A phenylalanine on a helix, its aromatic ring available to a partner, is the most distinctive feature of the surface considered here. The surface belongs to an HPr family phosphocarrier protein from Bacillota; HPr proteins relay phosphate during bacterial sugar uptake. The binder is a nanobody, a single antibody domain that reaches its target through three loops, CDR1, CDR2 and CDR3.

Target sequence: MTKKMQLARIEDVKAFVRFAMTRDYDMELSSGRYVVDAKSIMGIFSLDLTRPMVLTAHCDADAELDAAVAPYLYTEE

Starting nanobody sequence: EVQLQESGGGLVQAGGSLRLSCAASGRTSSILAVGWFRQAPGKEREFVAEILWSGGSTYYADSVKGRFTISRDNAKNTVYLQMNSLKPEDTAVYYCAALTPSDLLWDYWGQGTQVTVSS

Here is the predicted structure of the unmutated complex.
């Protein structure tokens, strides 16, 4: 599953990675040509946080994931 | 092991501008981010702005967005806060702080520089 989102603040990154570390499945964040492990806080900090990114979660359905990403979901203006 | 020193504070009239500097020394390669915070008398310290050391991503508190700009000069290990359209409400002691990968907390702080905005 994929979700378009933005982690604009350092505190947002910290909160999201804490959640990601609780999941058994793999997750990636991509921005442009860069793809990083969503469980790697240092990897995420290497991305441009002023722009939206795409979460790819290798899971079927996970209501906790949906709740965790809701504050960061990005919608086109 | 990271030392920070603020400068550039002072007295300025409302509507004016001021540029604060935060010079970093010591183990500057361990810095992940620098932030500006401020504290007015009788109030809790509040976040103002932050910049990532790598990549340069910035973020601002709503109260200063559009008026303040945080930037970094890599050659000088210095972070700046350009403050425009200053208001009396911006009066505070401004602190810079550094965050490192070891615990991802703001562990290193400068001494503070006073900014006073008169009406």
């Amino acid at each position: 599953m994929t979700k378009k989102m933005q982690l604009a603040r350092i505190e947002d990154v910290k909160a999201f990675v804490r959640f990601a570390m609780t999941r058994d499945y793999d997750m990636e964040l991509s921005s442009g040509r860069y793809v990083v492990d969503a469980k790697s806080i240092m990897g995420i900090f290497s991305l441009d946080l002023t722009r939206p990114m795409v979460l790819t979660a290798h899971c079927d359905a996970d209501a906790e994931l949906d709740a965790a990403v809701a504050p960061y979901l990005y919608t086109e203006e | 092991e990271v030392q920070l020193q603020e400068s550039g504070g002072g007295l300025v009239q409302a509507g004016g501008s001021l540029r604060l500097s935060c010079a970093a020394s010591g183990r500057t390669s361990s810095i992940l981010a620098v932030g500006w915070f401020r504290q007015a008398p009788g109030k809790e310290r509040e976040f103002v702005a932050e910049i990532l050391w790598s990549g340069g991503s910035t973020y601002y508190a709503d109260s200063v967005k559009g008026r303040f700009t945080i930037s970094r000069d890599n050659a000088k290990n210095t972070v700046y806060l350009q403050m425009n359209s200053l208001k009396p409400e911006d009066t505070a002691v401004y602190y810079c702080a550094a965050l490192t990968p070891s615990d991802l907390l703001w562990d290193y702080w400068g001494q503070g520089t006073q900014v006073t905005v008169s009406s």

Residues are numbered sequentially along each chain as shown. The structures are computed models, and computation, not experiment, also decides whether a replacement strengthens, weakens or leaves unchanged the binding.

The phenylalanine is Phe45 of the target. Around it lie other apolar side chains, Ile10, Ile41 and Met42 on helices and Leu49 in a loop, while Arg9 and Lys14 bring positive charge. In the starting model, the binder's Leu32 (CDR1) covers Met42 and Phe45, and Leu52 (CDR2) reaches Ile10, Phe45 and Leu49. Also in CDR2, the side chains of Glu50 and Ser57 hydrogen-bond to the target backbone at Ile10 and Leu49, and Tyr59 lies against Ala8 and Arg9. In CDR3, Leu104 contacts Lys14 and Ile41 and makes a backbone hydrogen bond to Lys14, while Trp106 rests on Ile10.

Each design below is compared with the best design so far, which at first is the starting nanobody.

## Design 1: A33E

This design replaces Ala33 in CDR1, a small apolar residue that only grazes the target's Ile10, with glutamate. It is predicted to bind far worse, so the starting nanobody remains the best design so far. The model gives no reliable placement for Glu33. A likely reason is that a polar, charged side chain is poorly matched to the apolar Ile10.

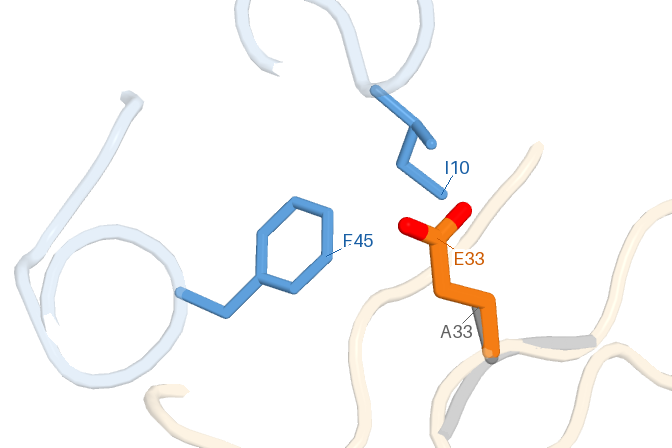
A33E laid onto the earlier design's pose, near target residues Ile10 and Phe45, with the old side chain in gray, the new one in orange and the target's residues in blue. Dashes in these pictures mark polar contacts in a single prediction; the text counts only contacts that most of the models share.

## Design 2: Y59K

Here Tyr59, in CDR2, becomes lysine. The tyrosine lies against Ala8 and Arg9 of the target. Predicted affinity is far lower, and the replacement is not kept. Lys59 has no dependable position in the model. Lysine lacks the aromatic ring that tyrosine offers to these two residues, which probably accounts for much of the loss.

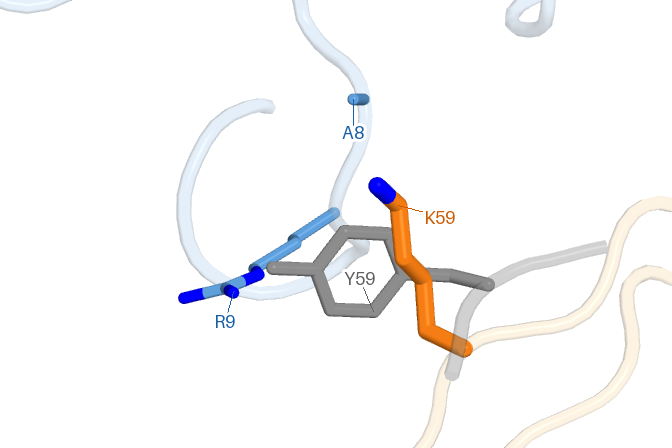
Y59K beside target residues Ala8 and Arg9.

## Design 3: P101L

Pro101, in CDR3, has no lasting contact with the target in the starting model, and this design replaces it with leucine. The replacement is predicted to be neutral, and the starting nanobody is retained. Leu101 does gain a contact with the target's Met42, an apolar pairing that looks favorable on paper. The contacts do not explain why it brings no predicted benefit.

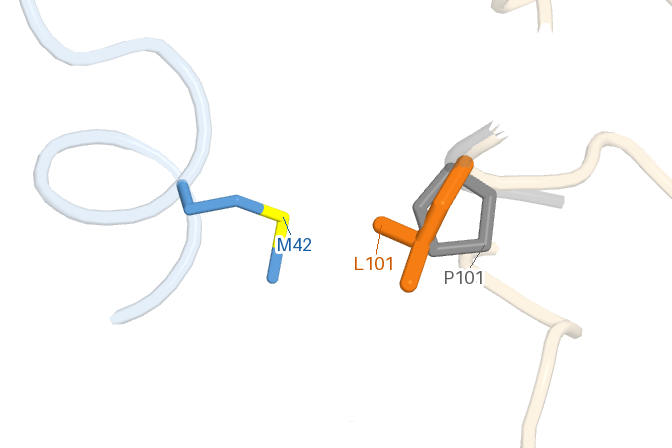
P101L beside target residue Met42.

## Design 4: L52V + S54M

Two CDR2 residues change together. Leu52, which touches Ile10, Phe45 and Leu49 of the target, becomes valine; Ser54, which makes only slight contact with Phe45, becomes methionine. The pair scores above the starting nanobody in the computed ranking and becomes the best design so far. The shorter Val52 keeps Ile10 and Phe45 but gives up Leu49, while Met54 now rests on Ser46. The longer, apolar methionine may repay what the valine loses, although the two effects cannot be separated here.

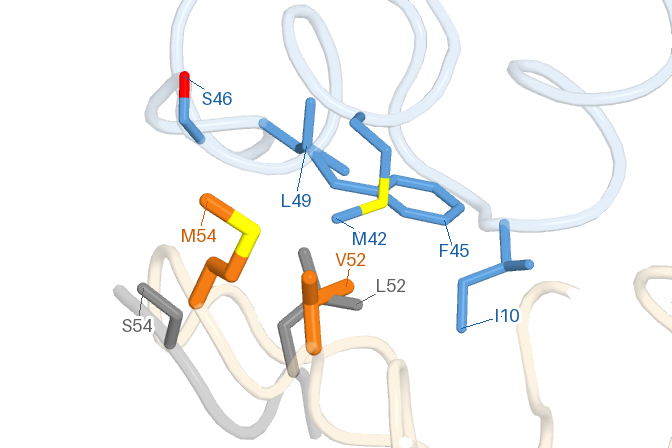
L52V + S54M beside target residues Ile10, Met42, Phe45, Ser46 and Leu49.

## Design 5: A33R + M54S

Ala33, still only grazing Ile10, becomes arginine, and Met54, which rests on the target's Ser46, returns to serine. The design ranks far worse in the predictions, and the best design so far keeps Ala33 and Met54. Neither new side chain is placed with confidence. Arginine, like the glutamate of the first design, puts a large polar group near Ile10, which may contribute, but the loss of Met54 could matter too.

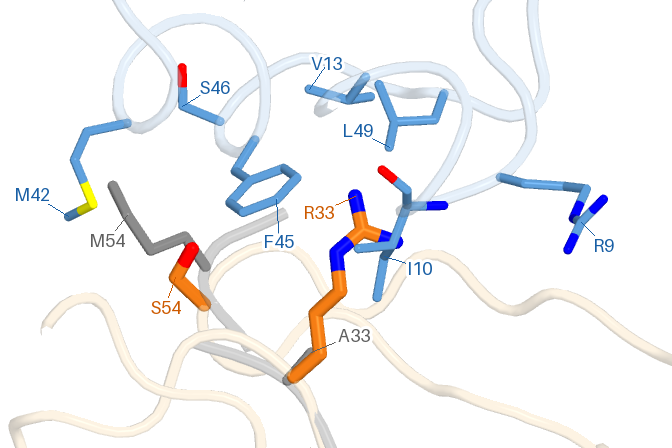
A33R + M54S laid onto the earlier design's pose, near target residues Arg9, Ile10, Val13, Met42, Phe45, Ser46 and Leu49.

## Design 6: E50W + Y59E

Both replacements are in CDR2. Glu50, whose side chain hydrogen-bonds to the backbone of the target's Ile10 and also contacts that residue, becomes tryptophan. Tyr59, lying against Ala8 and Arg9, becomes glutamate. The pair is predicted to be strongly deleterious and is not carried forward. The model settles on no reliable position for either residue. Tryptophan cannot reproduce the carboxylate's hydrogen bond, and glutamate removes the aromatic ring, so either change could be responsible, or both.

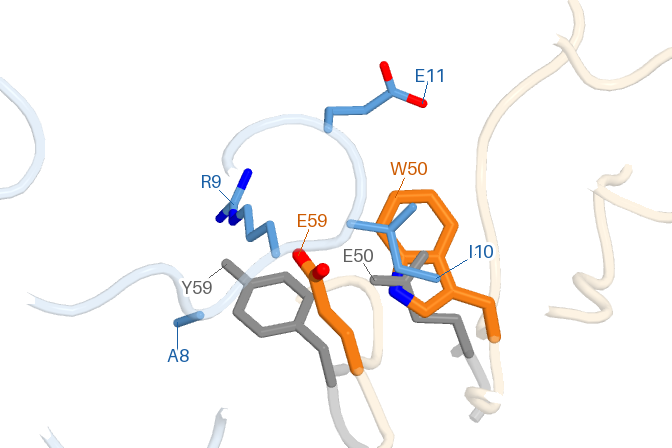
E50W + Y59E beside target residues Ala8, Arg9, Ile10 and Glu11.

## Design 7: S57Y

Ser57, in CDR2, uses its small side chain to hydrogen-bond to the backbone of the target's Leu49, and it also touches that residue. This design makes it tyrosine. It scores far below the best design so far in the computed ranking, which therefore stands. Tyr57 keeps a hydroxyl group but is much larger, and its placement is not trustworthy. Size is the likeliest obstacle where the serine fits closely against Leu49.

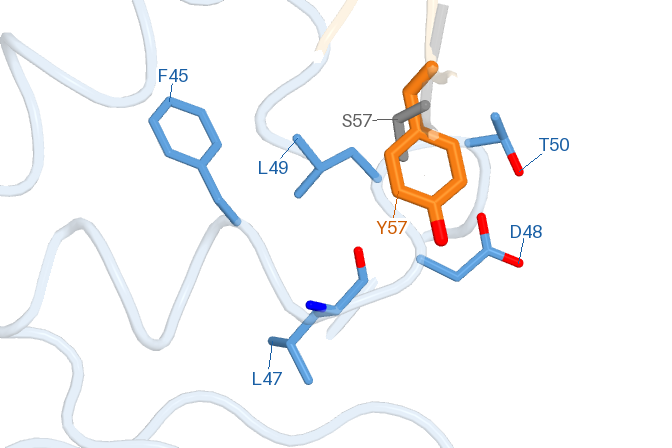
S57Y beside target residues Phe45, Leu47, Asp48, Leu49 and Thr50.

## Design 8: A33S

Ala33 is replaced again, this time by serine, which adds only a hydroxyl group to a residue that grazes the target's Ile10. Even so, predicted affinity falls far below that of the best design so far, and Ala33 stays. No confident arrangement emerges for Ser33. Added polarity near Ile10 is a reason that fits glutamate, arginine and serine alike, though the size of the drop is surprising for so small a change.

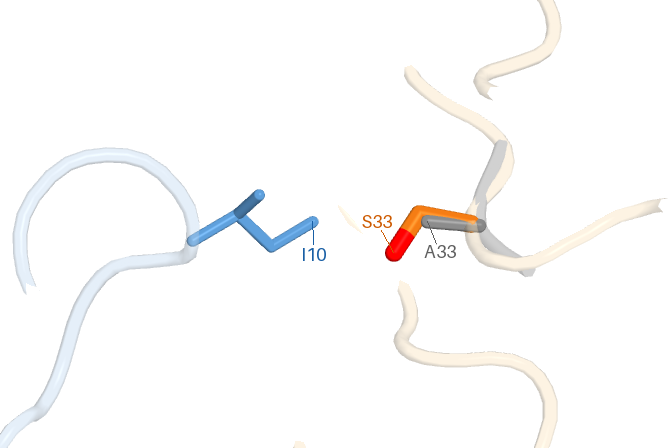
A33S laid onto the earlier design's pose, near target residue Ile10.

## Design 9: T58V + Y59F

Thr58, in CDR2, brushes the target's Thr50 and becomes valine. Its neighbor Tyr59, set against Ala8 and Arg9, becomes phenylalanine. The pair is predicted to be neutral, and the best design so far is unchanged. Val58 still only brushes Thr50, and Phe59 still covers Ala8 and Arg9. Because phenylalanine differs from tyrosine only by the missing hydroxyl, the ring appears to be the part that counts at position 59.

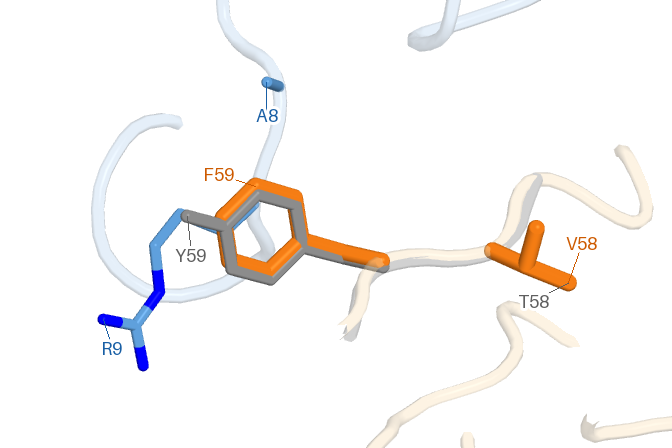
T58V + Y59F beside target residues Ala8 and Arg9.

## Design 10: L32M

Leu32, in CDR1, covers the target's Met42 and Phe45, and methionine takes its place. The design ranks level with the best design so far in the predictions, and Leu32 is retained. Met32 touches the same two residues. One flexible apolar side chain has been exchanged for another of similar size, which would explain the even result.

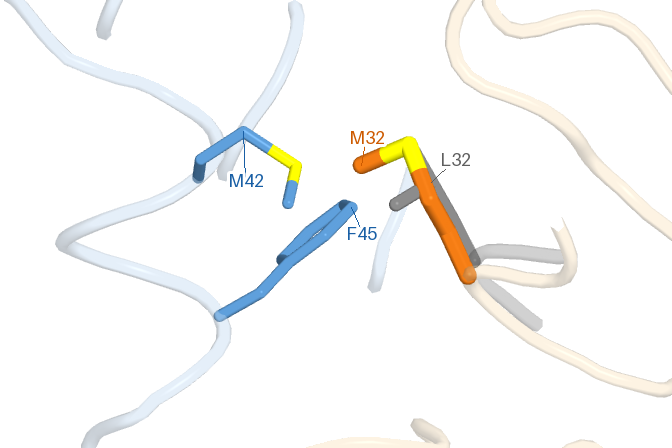
L32M beside target residues Met42 and Phe45.

## Design 11: V52P + L105A

Val52, in CDR2, contacts Ile10 and Phe45 of the target and becomes proline. Leu105, in CDR3, makes only marginal contact with Lys14 and becomes alanine. Together they are predicted to bind far worse, and neither is kept. Neither residue has a confident position in the model. Proline restricts the backbone and could disturb the shape of CDR2, but the part played by L105A remains unknown.

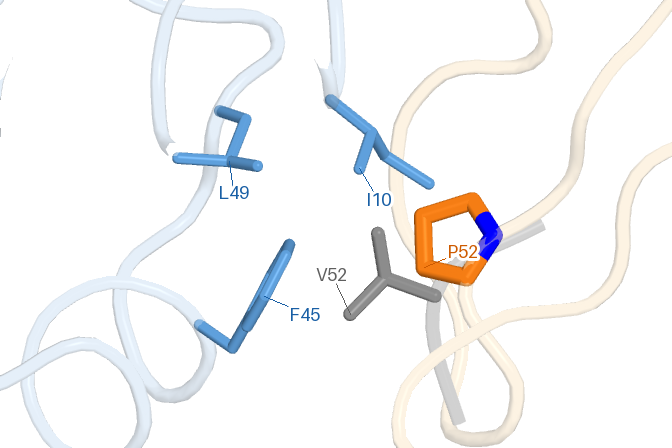
V52P beside target residues Ile10, Phe45 and Leu49.

## Design 12: G55R

Gly55, in CDR2, has no side chain, and its only listed contact is a hydrogen bond between its backbone and that of the target's Phe45. Here it becomes arginine. Predicted affinity is higher, and this design replaces the previous one as the best so far. The long side chain of Arg55 now lies along Ser46 and Leu47, giving the loop contacts that glycine cannot make. That extra reach probably outweighs the glycine's backbone bond, which is no longer listed.

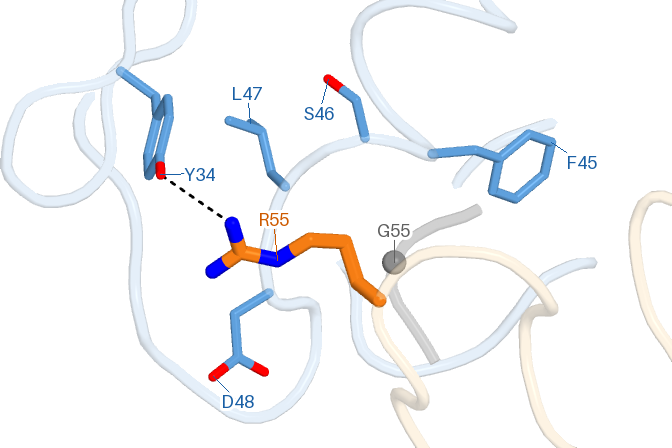
G55R beside target residues Tyr34, Phe45, Ser46, Leu47 and Asp48.

## Design 13: S57I + L104D

Ser57, hydrogen-bonded through its side chain to the backbone of the target's Leu49, becomes isoleucine. Leu104, in CDR3, touches Lys14 and Ile41 and also bonds to Lys14 through its own backbone; it becomes aspartate. The combination is predicted to be strongly deleterious, and the best design so far keeps Ser57 and Leu104. No dependable pose is found for either new residue. Isoleucine is bulkier than serine and cannot make its hydrogen bond, while aspartate is poorly suited to Ile41 despite its charge being opposite to that of Lys14. The two effects remain entangled.

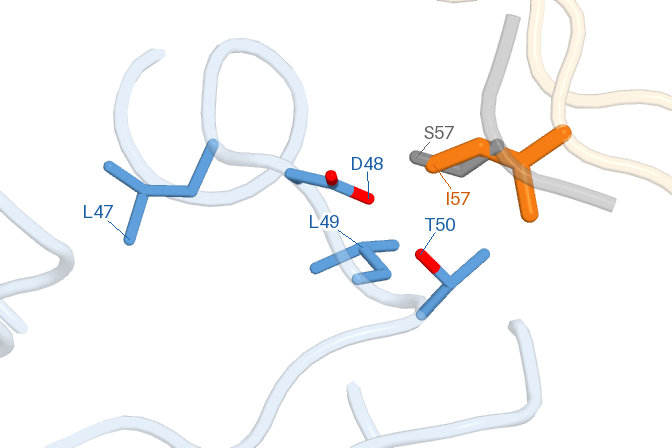
S57I beside target residues Leu47, Asp48, Leu49 and Thr50.

## Design 14: L99M

Leu99, at the start of CDR3, makes only a glancing contact with the target's Ile10. Methionine replaces it. This design ranks better in the predictions and becomes the best design so far. Met99 now rests firmly on Ile10. Its longer, unbranched apolar chain is probably what lets it make fuller contact.

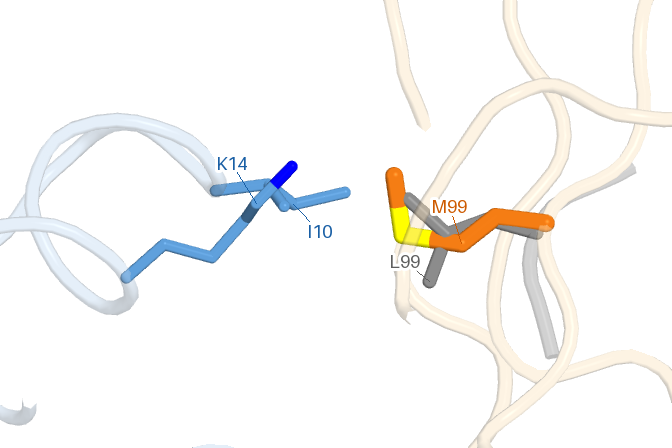
L99M beside target residues Ile10 and Lys14.

## Design 15: Y59L

Tyr59, still lying against Ala8 and Arg9 of the target, becomes leucine. The replacement is predicted to be strongly deleterious, and Tyr59 remains. Leu59 keeps its contact with Arg9 but loses Ala8. Leucine is apolar yet not aromatic, so the result supports the view that this position needs a ring and not merely a greasy side chain.

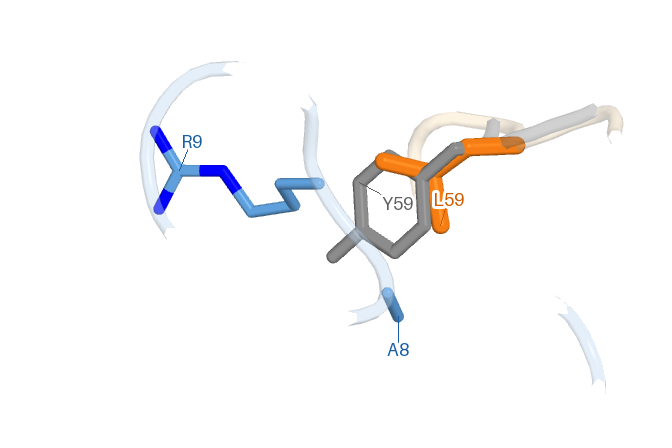
Y59L beside target residues Ala8 and Arg9.

## Design 16: W106G

Trp106, in CDR3, lays its large aromatic side chain on the target's Ile10. Glycine removes that side chain entirely. The design is predicted to bind far worse than the best design so far, which is kept. The region around Gly106 is not modelled with confidence. Losing so much apolar surface beside Ile10 is the probable cause.

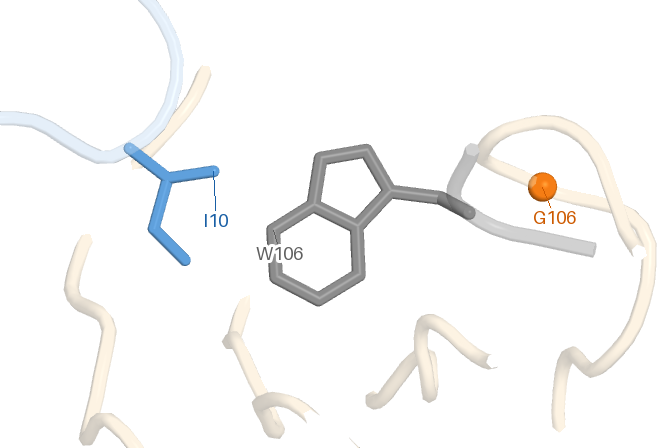
W106G laid onto the earlier design's pose, near target residue Ile10.

## Design 17: L32V + L104Y

Leu32, covering the target's Met42 and Phe45, becomes valine. Leu104, which contacts Lys14 and Ile41 and bonds to Lys14 through its backbone, becomes tyrosine. The pair scores above its predecessor in the computed ranking and is the new best design so far. Val32 still touches Met42 and Phe45. Tyr104 keeps the backbone bond and both earlier contacts and adds Met42 and Phe45, while Pro101 gives up a contact with Met42. The larger aromatic side chain at 104 plausibly drives the gain, but no design tests it without L32V.

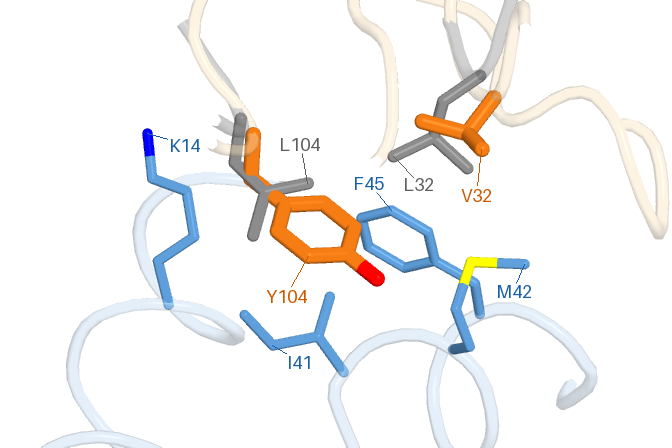
L32V + L104Y beside target residues Lys14, Ile41, Met42 and Phe45.

## Design 18: V52P + R55E

Val52, touching Ile10 and Phe45, becomes proline. Arg55, which by now contacts Tyr34, Ser46 and Leu47 of the target and hydrogen-bonds through its side chain to the backbone of Ser46, becomes glutamate. Predicted affinity is far lower, and neither replacement is kept. Both residues lack a reliable placement. Proline may strain the loop, as it may in the earlier pairing with L105A, and glutamate is shorter than arginine with the opposite charge; their shares cannot be told apart.

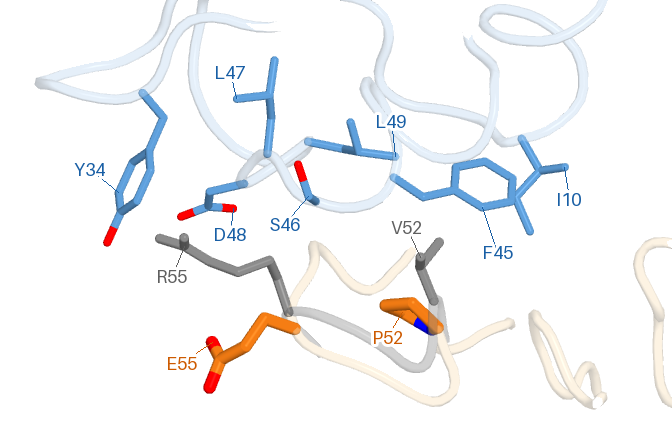
V52P + R55E laid onto the earlier design's pose, near target residues Ile10, Tyr34, Phe45, Ser46, Leu47, Asp48 and Leu49.

## The best design and what the target wants

The best design overall is the one carrying L32V + L104Y on top of L52V, S54M, G55R and L99M. It is predicted to bind far better than the starting nanobody, and its modelled interface is confident.

Final nanobody sequence: EVQLQESGGGLVQAGGSLRLSCAASGRTSSIVAVGWFRQAPGKEREFVAEIVWMRGSTYYADSVKGRFTISRDNAKNTVYLQMNSLKPEDTAVYYCAAMTPSDYLWDYWGQGTQVTVSS

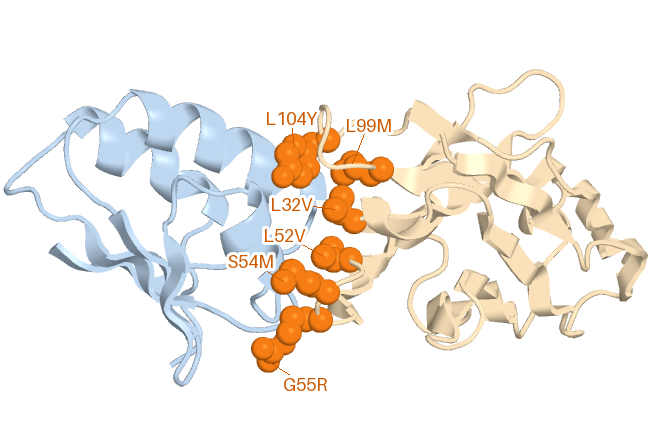
The whole final complex, with the target in pale blue, the binder in pale orange and the side chains that differ from the start shown as orange spheres.

The predictions favor a binder that covers the apolar patch of Ile10, Ile41, Met42 and Phe45 with well-fitted apolar and aromatic side chains, and holds its edges with a few polar contacts. Trp106 and Met99 serve Ile10. Removing the tryptophan side chain is costly in the predictions, although no other aromatic residue is tried there. Position 104 appears to suit a tyrosine that spans Lys14, Ile41, Met42 and Phe45, with the caveat that its gain arrives together with L32V. Position 32 is tolerant: leucine and methionine rank alike, and valine keeps the same contacts.

Position 59 calls for an aromatic ring. Phenylalanine is accepted alongside T58V, whereas lysine and leucine each fail alone and glutamate fails in a pair. Position 33 is best left as alanine, since serine and glutamate each bring a large predicted loss, as does arginine in combination. Position 57 favors a small serine able to bond to the backbone at Leu49; tyrosine fails alone, and isoleucine fails together with L104D.

Along Ser46 and Leu47, a long arginine at position 55 is predicted to help by itself. Methionine at 54 helps in company with valine at 52. Proline at 52 is best avoided, with some doubt, because both designs that contain it carry a second replacement. Glu50 also looks worth keeping for its bond to the backbone at Ile10, though its only replacement is tested alongside Y59E.